Scientist: The target is the divalent-cation tolerance protein CutA from Sphingomonadales: MKAEGPALIWCPFGEEESAAETARALLAEGLVACANIMPEMRSLYIWNGESGEARECGVLFKTDAALLDKAVARLSALPPYDEPAIIGWKADASAPGTAAWLGDLAENHG

The starting antibody Fv, numbered sequentially along each chain, is: VH: QVQLVQSGAEVKKPGASVKVSCKAFGYTFTLYHMHWVRQAPGQGLEWVGWINPKKGETNYAQKFQGRVTMTRDTSISTAYMELSRLRSDDTAVYYCARRHPRQRALNIWGQGTMVTVSS VL: DIQMTQSPSSVSASVGDRVTIACRASESVSFNLNWYQQRPGKAPQLLIYAADFLKSGVPSRFSGSGSGTDFTLTINSLQPEDFATYYCQQEKGGIVTFGGGTKLEIK

Here is the predicted structure of the unmutated complex.
């Protein structure tokens, strides 16, 4: 695919192990080049009209914008027991080496 | 007003099947997994499995694989658990319990359904 | 499956006492450990989730601690309504297991 510039995906998980498994799957499928795992975060939320707190694991994925929709769709299919709030976005700026690295992912995909 | 209301007590013979219902009130049924947990008289809690009511996807404890089927009817916000080839050691109270996806905990429980399996 | 071992299996205590109940997992469950209270003849009720978060409406005399494999539930200044059975519960990889329970009886 033609590179379209860097993109990021934020995805919360309930467990670090399931986050790592999901990250490895996306890496193996060539949909992301990196997953930064934050093993513990406090989440404050309003869910279905109820406020509360939780402990979660957060993952920041790095990819190319050409792969962003596919990566988000793949994440929505994994893991099947949770409904994580997945948000993806294109970067407005990046270091040139970072953009080249992520662009290679898109150009080598499929 | 969030609550789970289960079907009434059942008496069954060995080899029969039982289907317990669990009707949800006061929340969006499809946003929460539904778990089933049983408790034999005088014993602890034993997890049976869960269903994702949005997708219909299930996961069962290994002990019950092949004998349990979990289903739902989203139009009436009702989950079902069917256990087949009943034996006397299946005698227990069967609970449905809603899993809160952010807390990862069973935060609302049904009142329980006593299933008695006797000759 | 992950085994959850609770200790003690029963405890006798008086109103006003401080009680601690232990739960050990056979492998790390991080902070994904919940505590339930079950009064005689009633369904279990969620007490604590994510090791140390009190469910809304739970009295502050209850507290949880721990992570990984070793967890505790503490009840400060027992009240008559606290005499019940307590269960820990973990969830990992979509699989749930409960501890064997700790029955708290009035002395």
């Amino acid at each position: 695919m033609k590179a379209e510039g860097p993109a990021l995906i934020w995805c919360p998980f309930g467990e670090e192990e399931s986050a790592a498994e999901t990250a490895r799957a996306l890496l193996a499928e060539g949909l992301v080049a990196c997953a930064n795992i934050m093993p513990e975060m406090r989440s404050l939320y309003i869910w279905n009209g109820e406020s509360g707190e939780a402990r979660e694991c957060g993952v920041l994925f790095k990819t190319d914008a050409a792969l962003l929709d596919k990566a988000v769709a793949r994440l929505s299919a994994l893991p099947p027991y949770d409904e994580p709030a997945i948000i993806g976005w294109k970067a407005d700026a990046s270091a040139p080496g970072t953009a080249a690295w992520l662009g290679d992912l898109a150009e080598n995909h499929g | 007003q969030v609550q789970l209301v289960q079907s009434g007590a059942e008496v069954k013979k060995p080899g029969a099947s039982v289907k317990v219902s669990c009707k949800a009130f006061g929340y969006t049924f499809t946003l929460y997994h539904m778990h089933w947990v049983r408790q034999a008289p005088g014993q602890g809690l034993e997890w049976v499995g869960w269903i994702n009511p949005k997708k219909g996807e299930t996961n069962y404890a290994q002990k019950f694989q092949g004998r349990v089927t979990m289903t739902r009817d989203t139009s009436i916000s009702t989950a079902y658990m069917e256990l087949s080839r009943l034996r006397s050691d299946d005698t227990a109270v069967y609970y449905c319990a809603r899993r809160h996806p952010r807390q990862r905990a069973l935060n609302i429980w049904g009142q329980g359904t006593m299933v008695t399996v006797s000759s | 499956d992950i085994q959850m071992t609770q200790s003690p299996s029963s405890v006798s205590a008086s109103v006003g006492d401080r009680v601690t109940i232990a739960c050990r997992a056979s492998e790390s469950v991080s902070f994904n450990l919940n505590w339930y209270q079950q009064r005689p003849g009633k369904a279990p009720q969620l007490l604590i989730y994510a090791a140390d978060f009190l469910k809304s409406g739970v009295p502050s005399r209850f507290s949880g601690s721990g992570s990984g494999t070793d967890f505790t539930l503490t009840i400060n200044s027992l009240q008559p309504e606290d005499f019940a059975t307590y269960y820990c519960q973990q969830e990992k990889g979509g699989i749930v297991t409960f501890g064997g329970g700790t029955k708290l009886e009035i002395k």

All structures and binding outcomes here are computer predictions rather than measurements.

If we introduce Tyr32Met in the heavy chain (HC), should we expect the binder to improve?

Colleague: No, expect no meaningful change. Neither version of this CDR-H1 residue yields a reliable binding pose, so the starting design remains the parent sequence.

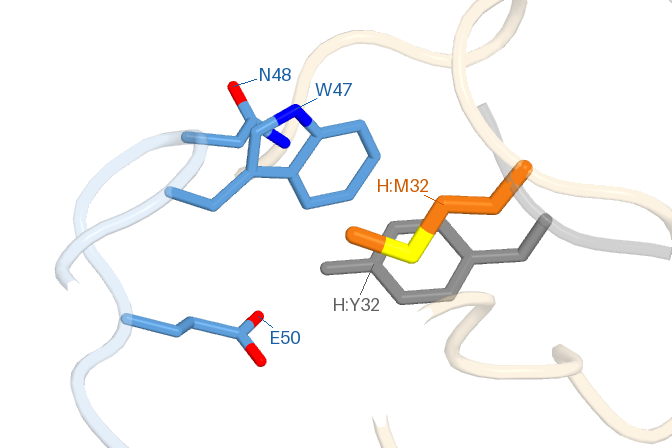
HC Tyr32Met with target Trp47, Asn48 and Glu50, showing the old side chain in gray, the new in orange and the target in blue. In every panel, a dashed line is a polar contact in that particular model; the description keeps to bonds found in a majority of the models.

Scientist: Bringing in the light chain (LC), how would you describe the impact of HC Pro101Met/LC Gly94Lys?

Colleague: Negative, the prediction says. Replacing proline and glycine could reshape CDR-H3 and CDR-L3, but there is no dependable complex to confirm that.

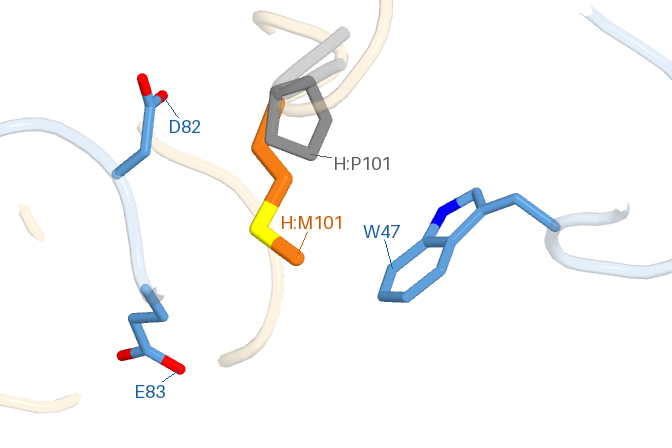
HC Pro101Met with target Trp47, Asp82 and Glu83.

Scientist: Say whether LC Tyr49Gly/Gly94Val raises binding.

Colleague: It doesn't; it lowers predicted binding. The framework loses a ring and CDR-L3 gains a branched side chain, but the docking is too uncertain to explain the decline.

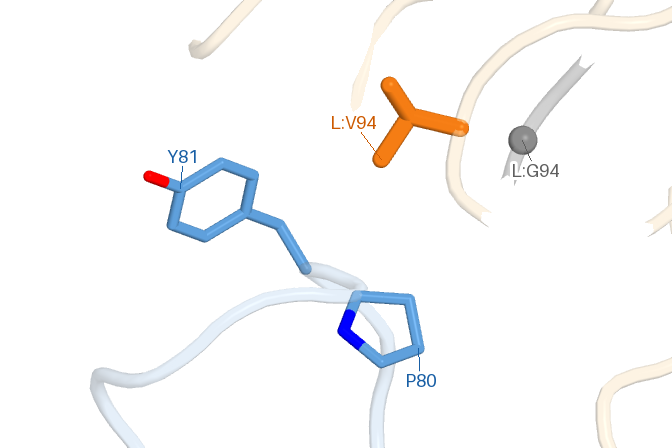
LC Gly94Val with target Pro80 and Tyr81.

Scientist: Up, down or flat: how does HC Tyr32Ile/LC Asp52Thr affect binding?

Colleague: Flat, as computed. Removing a CDR-H1 ring and a CDR-L2 charge leaves the antibody's placement unresolved.

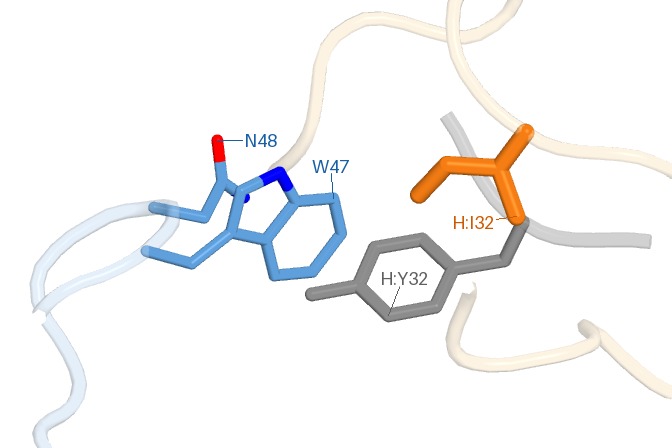
HC Tyr32Ile with target Trp47 and Asn48.

Scientist: How does LC Asp52Tyr stack up against the parent sequence?

Colleague: Behind it in predicted binding. A small acid in CDR-L2 becomes a bulky aromatic, with no trustworthy contacts to interpret.

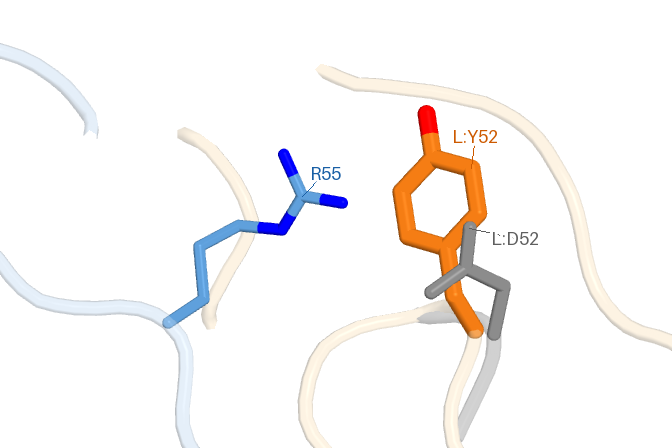
LC Asp52Tyr with target Arg55.

Scientist: Should we expect an improvement from HC His33Tyr/LC Gly93Tyr?

Colleague: Yes, improvement is expected, and a credible pose emerges. In CDR-H1, HC Tyr33 rests against target Tyr81 and hydrogen-bonds to the backbone of target Pro80 and Tyr81, suiting a ring that carries a hydroxyl. LC Tyr93, in CDR-L3, only grazes target Glu17 and Glu21. This round cannot separate their contributions, and both enter the parent sequence.

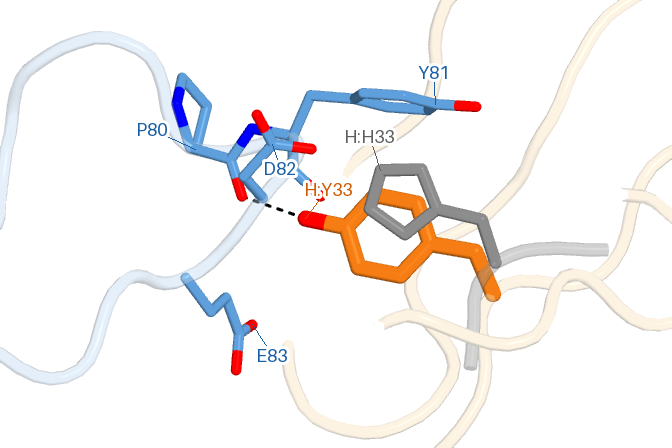
HC His33Tyr with target Pro80, Tyr81, Asp82 and Glu83.

Scientist: What is the impact of HC Leu31Met?

Colleague: Negligible, by prediction. This CDR-H1 position trades packing against target Asn48 for target Trp47, while HC Tyr33 loses its hydrogen bond to target Pro80. Leucine stays.

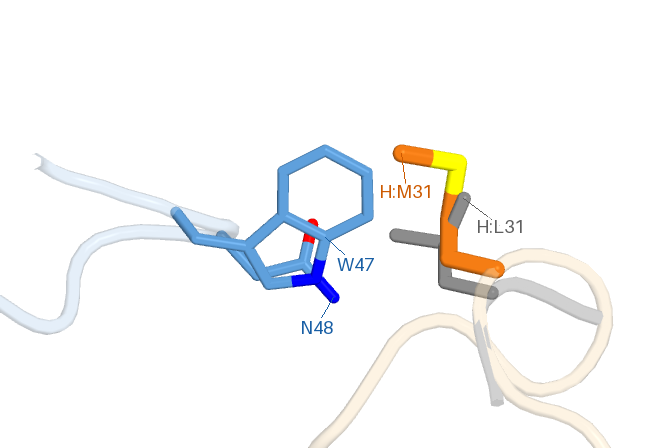
HC Leu31Met with target Trp47 and Asn48.

Scientist: Does LC Tyr49Leu raise binding?

Colleague: It doesn't; predicted binding falls sharply. This framework tyrosine hydrogen-bonds to the backbone of target Glu53. Leucine's side chain cannot do that, and the variant has no reliable pose, suggesting that the tyrosine helps anchor the antibody.

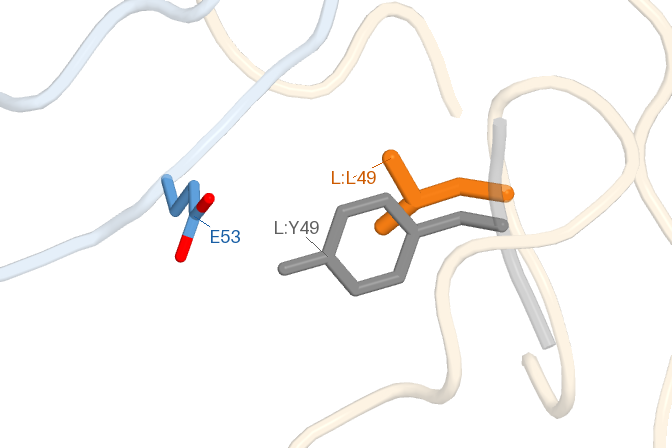
LC Tyr49Leu with target Glu53.

Scientist: Up, down or flat for HC Arg102Phe?

Colleague: Up, as modelled. The CDR-H3 arginine lies against target Tyr45 and Trp47 and forms a salt bridge with target Glu56. Phenylalanine gives up the bridge but keeps both aromatic neighbours, which probably suit a ring better. Elsewhere, HC Thr28 gains a hydrogen bond to target Asn48, HC Tyr32 packs against that same residue, and HC Leu31 reaches target Trp47. The substitution is kept.

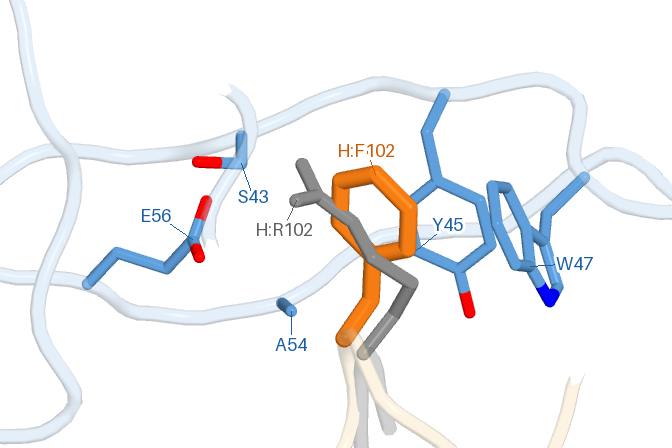
HC Arg102Phe with target Tyr45, Trp47 and Glu56.

Scientist: How does HC Arg104Met compare with the parent sequence?

Colleague: It is predicted to fall behind. This CDR-H3 arginine forms salt bridges with target Glu56 and Asp82, whereas methionine retains only the packing against target Gly14. HC His100 gains a hydrogen bond to target Glu50, but other contacts disappear, including one between HC Asn52 and target Glu83. The acidic site seems to want a positive charge.

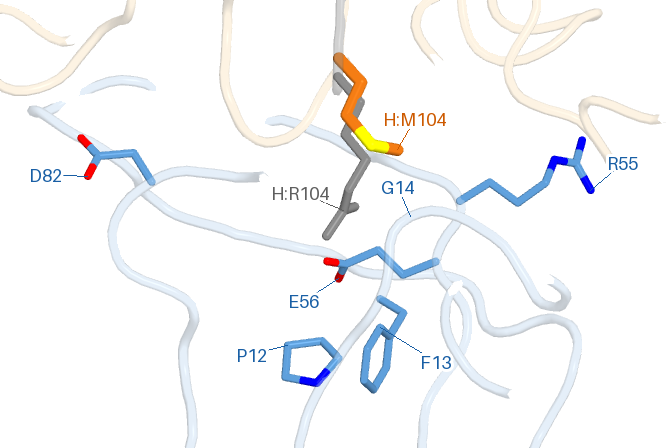
HC Arg104Met with target Gly14, Glu56 and Asp82.

Scientist: If we introduce LC Tyr93Arg, should the binder improve?

Colleague: No, expect little change. Arginine keeps tyrosine's contact with target Glu21 and adds salt bridges to target Glu17 and Glu21. The cost of stripping water from those charges may cancel the gain. Tyrosine stays.

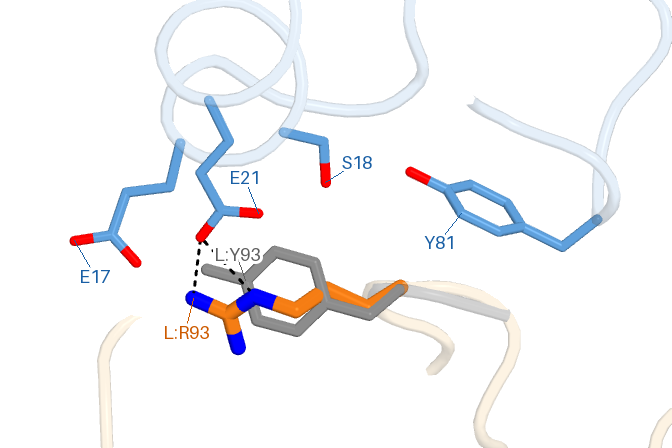
LC Tyr93Arg with target Glu17, Ser18 and Glu21.

Scientist: How would you describe the impact of LC Tyr93Trp?

Colleague: Most likely negligible, going by the prediction. The larger ring touches target Ser18 as well as Glu21, and LC Ser28 gains a hydrogen bond to target Glu17. This position appears to tolerate quite different large residues, and the parent sequence stands.

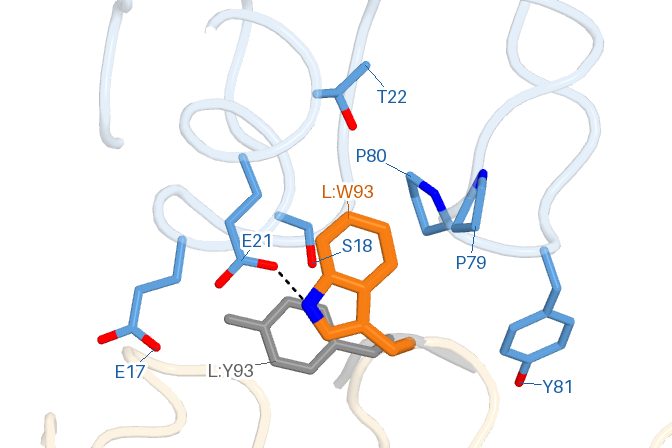
LC Tyr93Trp with target Glu17, Ser18 and Glu21.

Scientist: Say whether HC Leu31Met/LC Phe31Tyr raises binding.

Colleague: It doesn't; computed binding is flat. Methionine keeps leucine's contacts with target Trp47 and Asn48. In CDR-L1, tyrosine holds on to target Glu40 and Arg55 but loses Glu56. LC Ser30 and Asn32 gain hydrogen bonds to the target's Glu16 backbone and Glu15, respectively, while HC Tyr33 loses its bond to target Pro80. These shifts may offset each other, and neither substitution is kept.

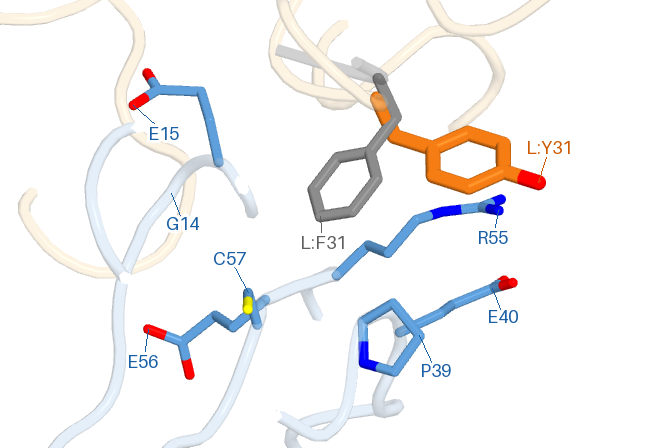
LC Phe31Tyr with target Glu15, Glu40, Arg55 and Glu56.

Scientist: Up, down or flat with HC Arg104Lys/LC Val29His?

Colleague: Flat, by prediction. Lysine preserves the salt bridges to target Glu56 and Asp82, and LC position 29 in CDR-L1 only brushes target Glu15 either way. Taken with the methionine round, this suggests that charge matters more than arginine's exact shape. The parent sequence is unchanged.

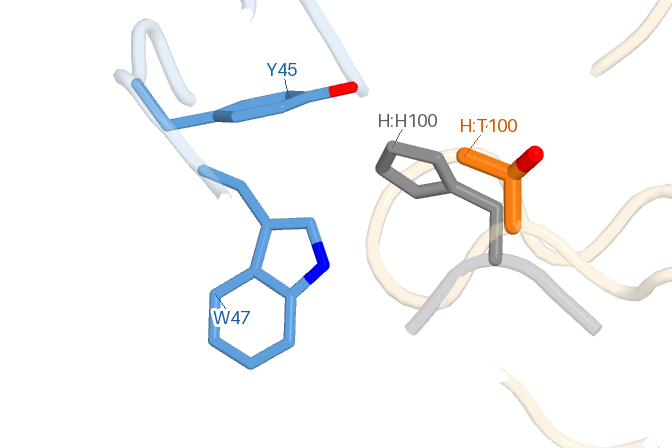
HC Arg104Lys with target Gly14, Glu56 and Asp82.

Scientist: How does HC His100Thr stack up against the parent sequence?

Colleague: Behind it, as modelled. The CDR-H3 histidine leans on target Tyr45, while threonine makes no lasting target contact, probably for lack of reach. LC Glu91 also comes close to target Asp82, a potentially repulsive pairing.

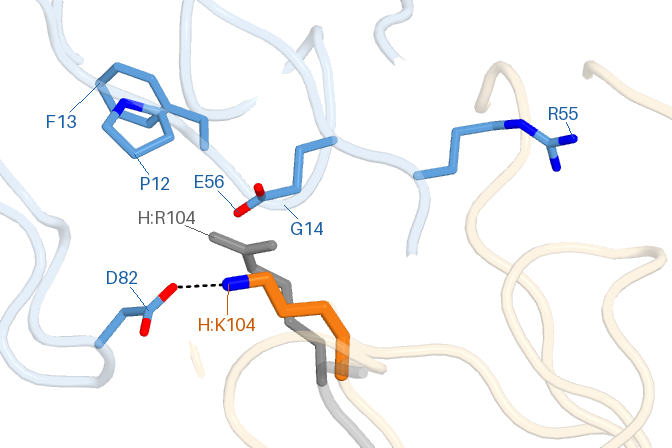
HC His100Thr with target Tyr45 and Trp47.

Scientist: Should we expect LC Asn32Ser/Phe53His to improve the binder?

Colleague: Yes, improvement is expected. Serine in CDR-L1 touches target Glu15 as asparagine does. Histidine in CDR-L2 keeps target Arg55 but gives up phenylalanine's contacts with target Glu53 and Ala54. LC Phe31 gains packing against target Glu15 as LC Lys92 loses it. These contacts don't clearly explain the gain, and the substitutions carry forward as a pair.

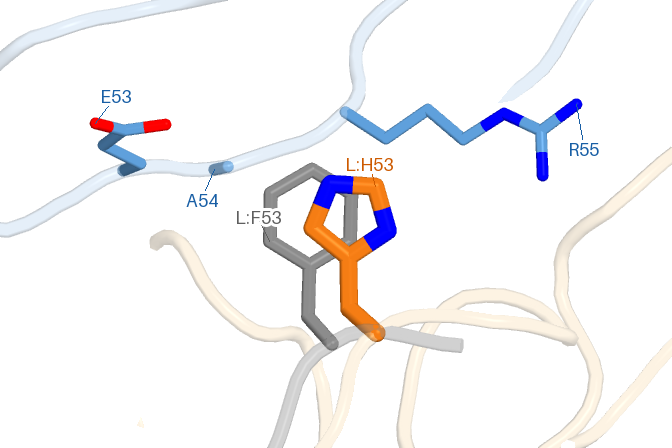
LC Phe53His with target Glu53, Ala54 and Arg55.

Scientist: What is the impact of LC Lys92Val?

Colleague: Positive, the prediction says. Despite its charge, this CDR-L3 lysine only skims target Glu15, Glu17 and Ser18, whereas valine settles against Glu15. Hydrogen bonds form from LC Ser30 to target Glu17 and from LC Ser32 to target Glu15, although LC Ser30 and Phe31 lose some packing. A compact side chain may let the neighbouring loop fit better. Valine joins the parent sequence.

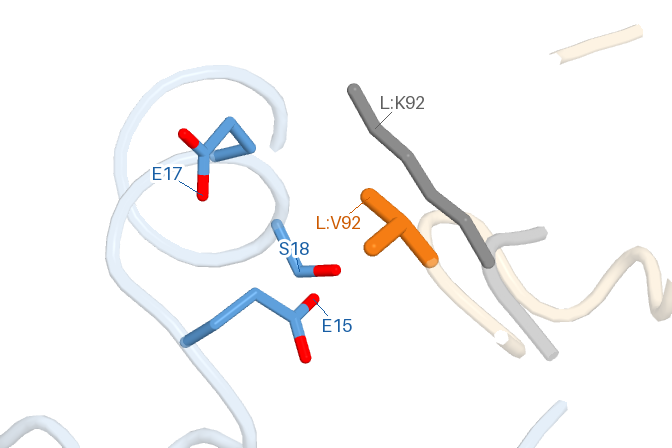
LC Lys92Val with target Glu15, Glu17 and Ser18.

Scientist: Does LC Phe31Tyr on its own raise binding?

Colleague: It doesn't; it lowers predicted binding. The ring again keeps target Glu40 and Arg55 but loses Glu56, and the LC Ala50 backbone loses its hydrogen bond to target Arg55. The hydroxyl may displace the ring, a cost perhaps offset in the earlier round's different sequence context.

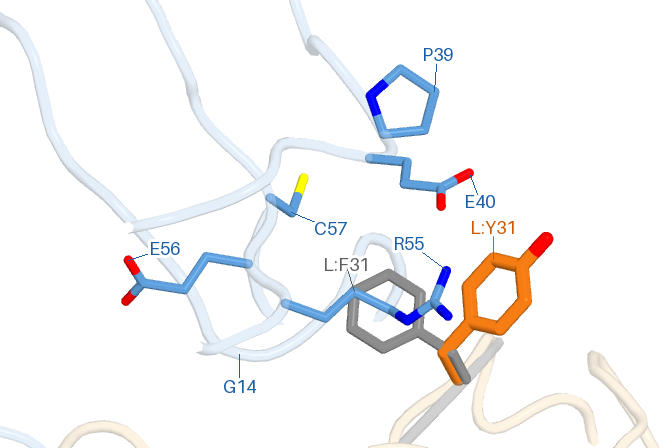
LC Phe31Tyr with target Glu40, Arg55 and Glu56.

Scientist: Which design is best overall?

Colleague: The one carrying HC His33Tyr/Arg102Phe and LC Asn32Ser/Phe53His/Lys92Val/Gly93Tyr. It is predicted to bind far better than the start, with moderate confidence in its interface.

Its sequence is: VH: QVQLVQSGAEVKKPGASVKVSCKAFGYTFTLYYMHWVRQAPGQGLEWVGWINPKKGETNYAQKFQGRVTMTRDTSISTAYMELSRLRSDDTAVYYCARRHPFQRALNIWGQGTMVTVSS VL: DIQMTQSPSSVSASVGDRVTIACRASESVSFSLNWYQQRPGKAPQLLIYAADHLKSGVPSRFSGSGSGTDFTLTINSLQPEDFATYYCQQEVYGIVTFGGGTKLEIK

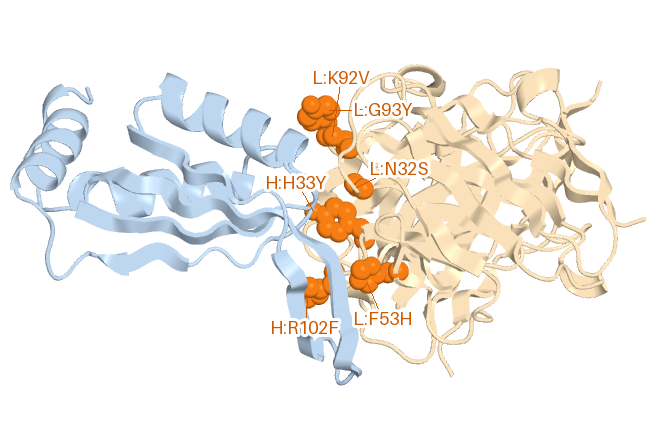
The whole final complex, with the target pale blue, the binder pale orange and the side chains that differ from the start as orange spheres.

Scientist: What does this target want from a binder?

Colleague: The predictions favor rings against its aromatic residues: HC Tyr33, His35 and Trp50 around target Tyr81, HC His100 on target Tyr45, and HC Phe102 on target Tyr45 and Trp47. They favor a positive charge at HC position 104, bridging target Glu56 and Asp82. Further modelled salt bridges join HC Arg99 to target Asp82, HC Lys55 to target Glu83, and LC Asp52 to target Arg55.

On the LC, they favor Tyr49 for its hydrogen bond to the target backbone, phenylalanine at 31, and compact Val92 beside target Glu15, with CDR-L1 serines supplying hydrogen bonds. They argue against removing the LC Tyr49 or HC His100 rings, neutralizing HC position 104, or assuming that every target acid rewards a nearby positive charge.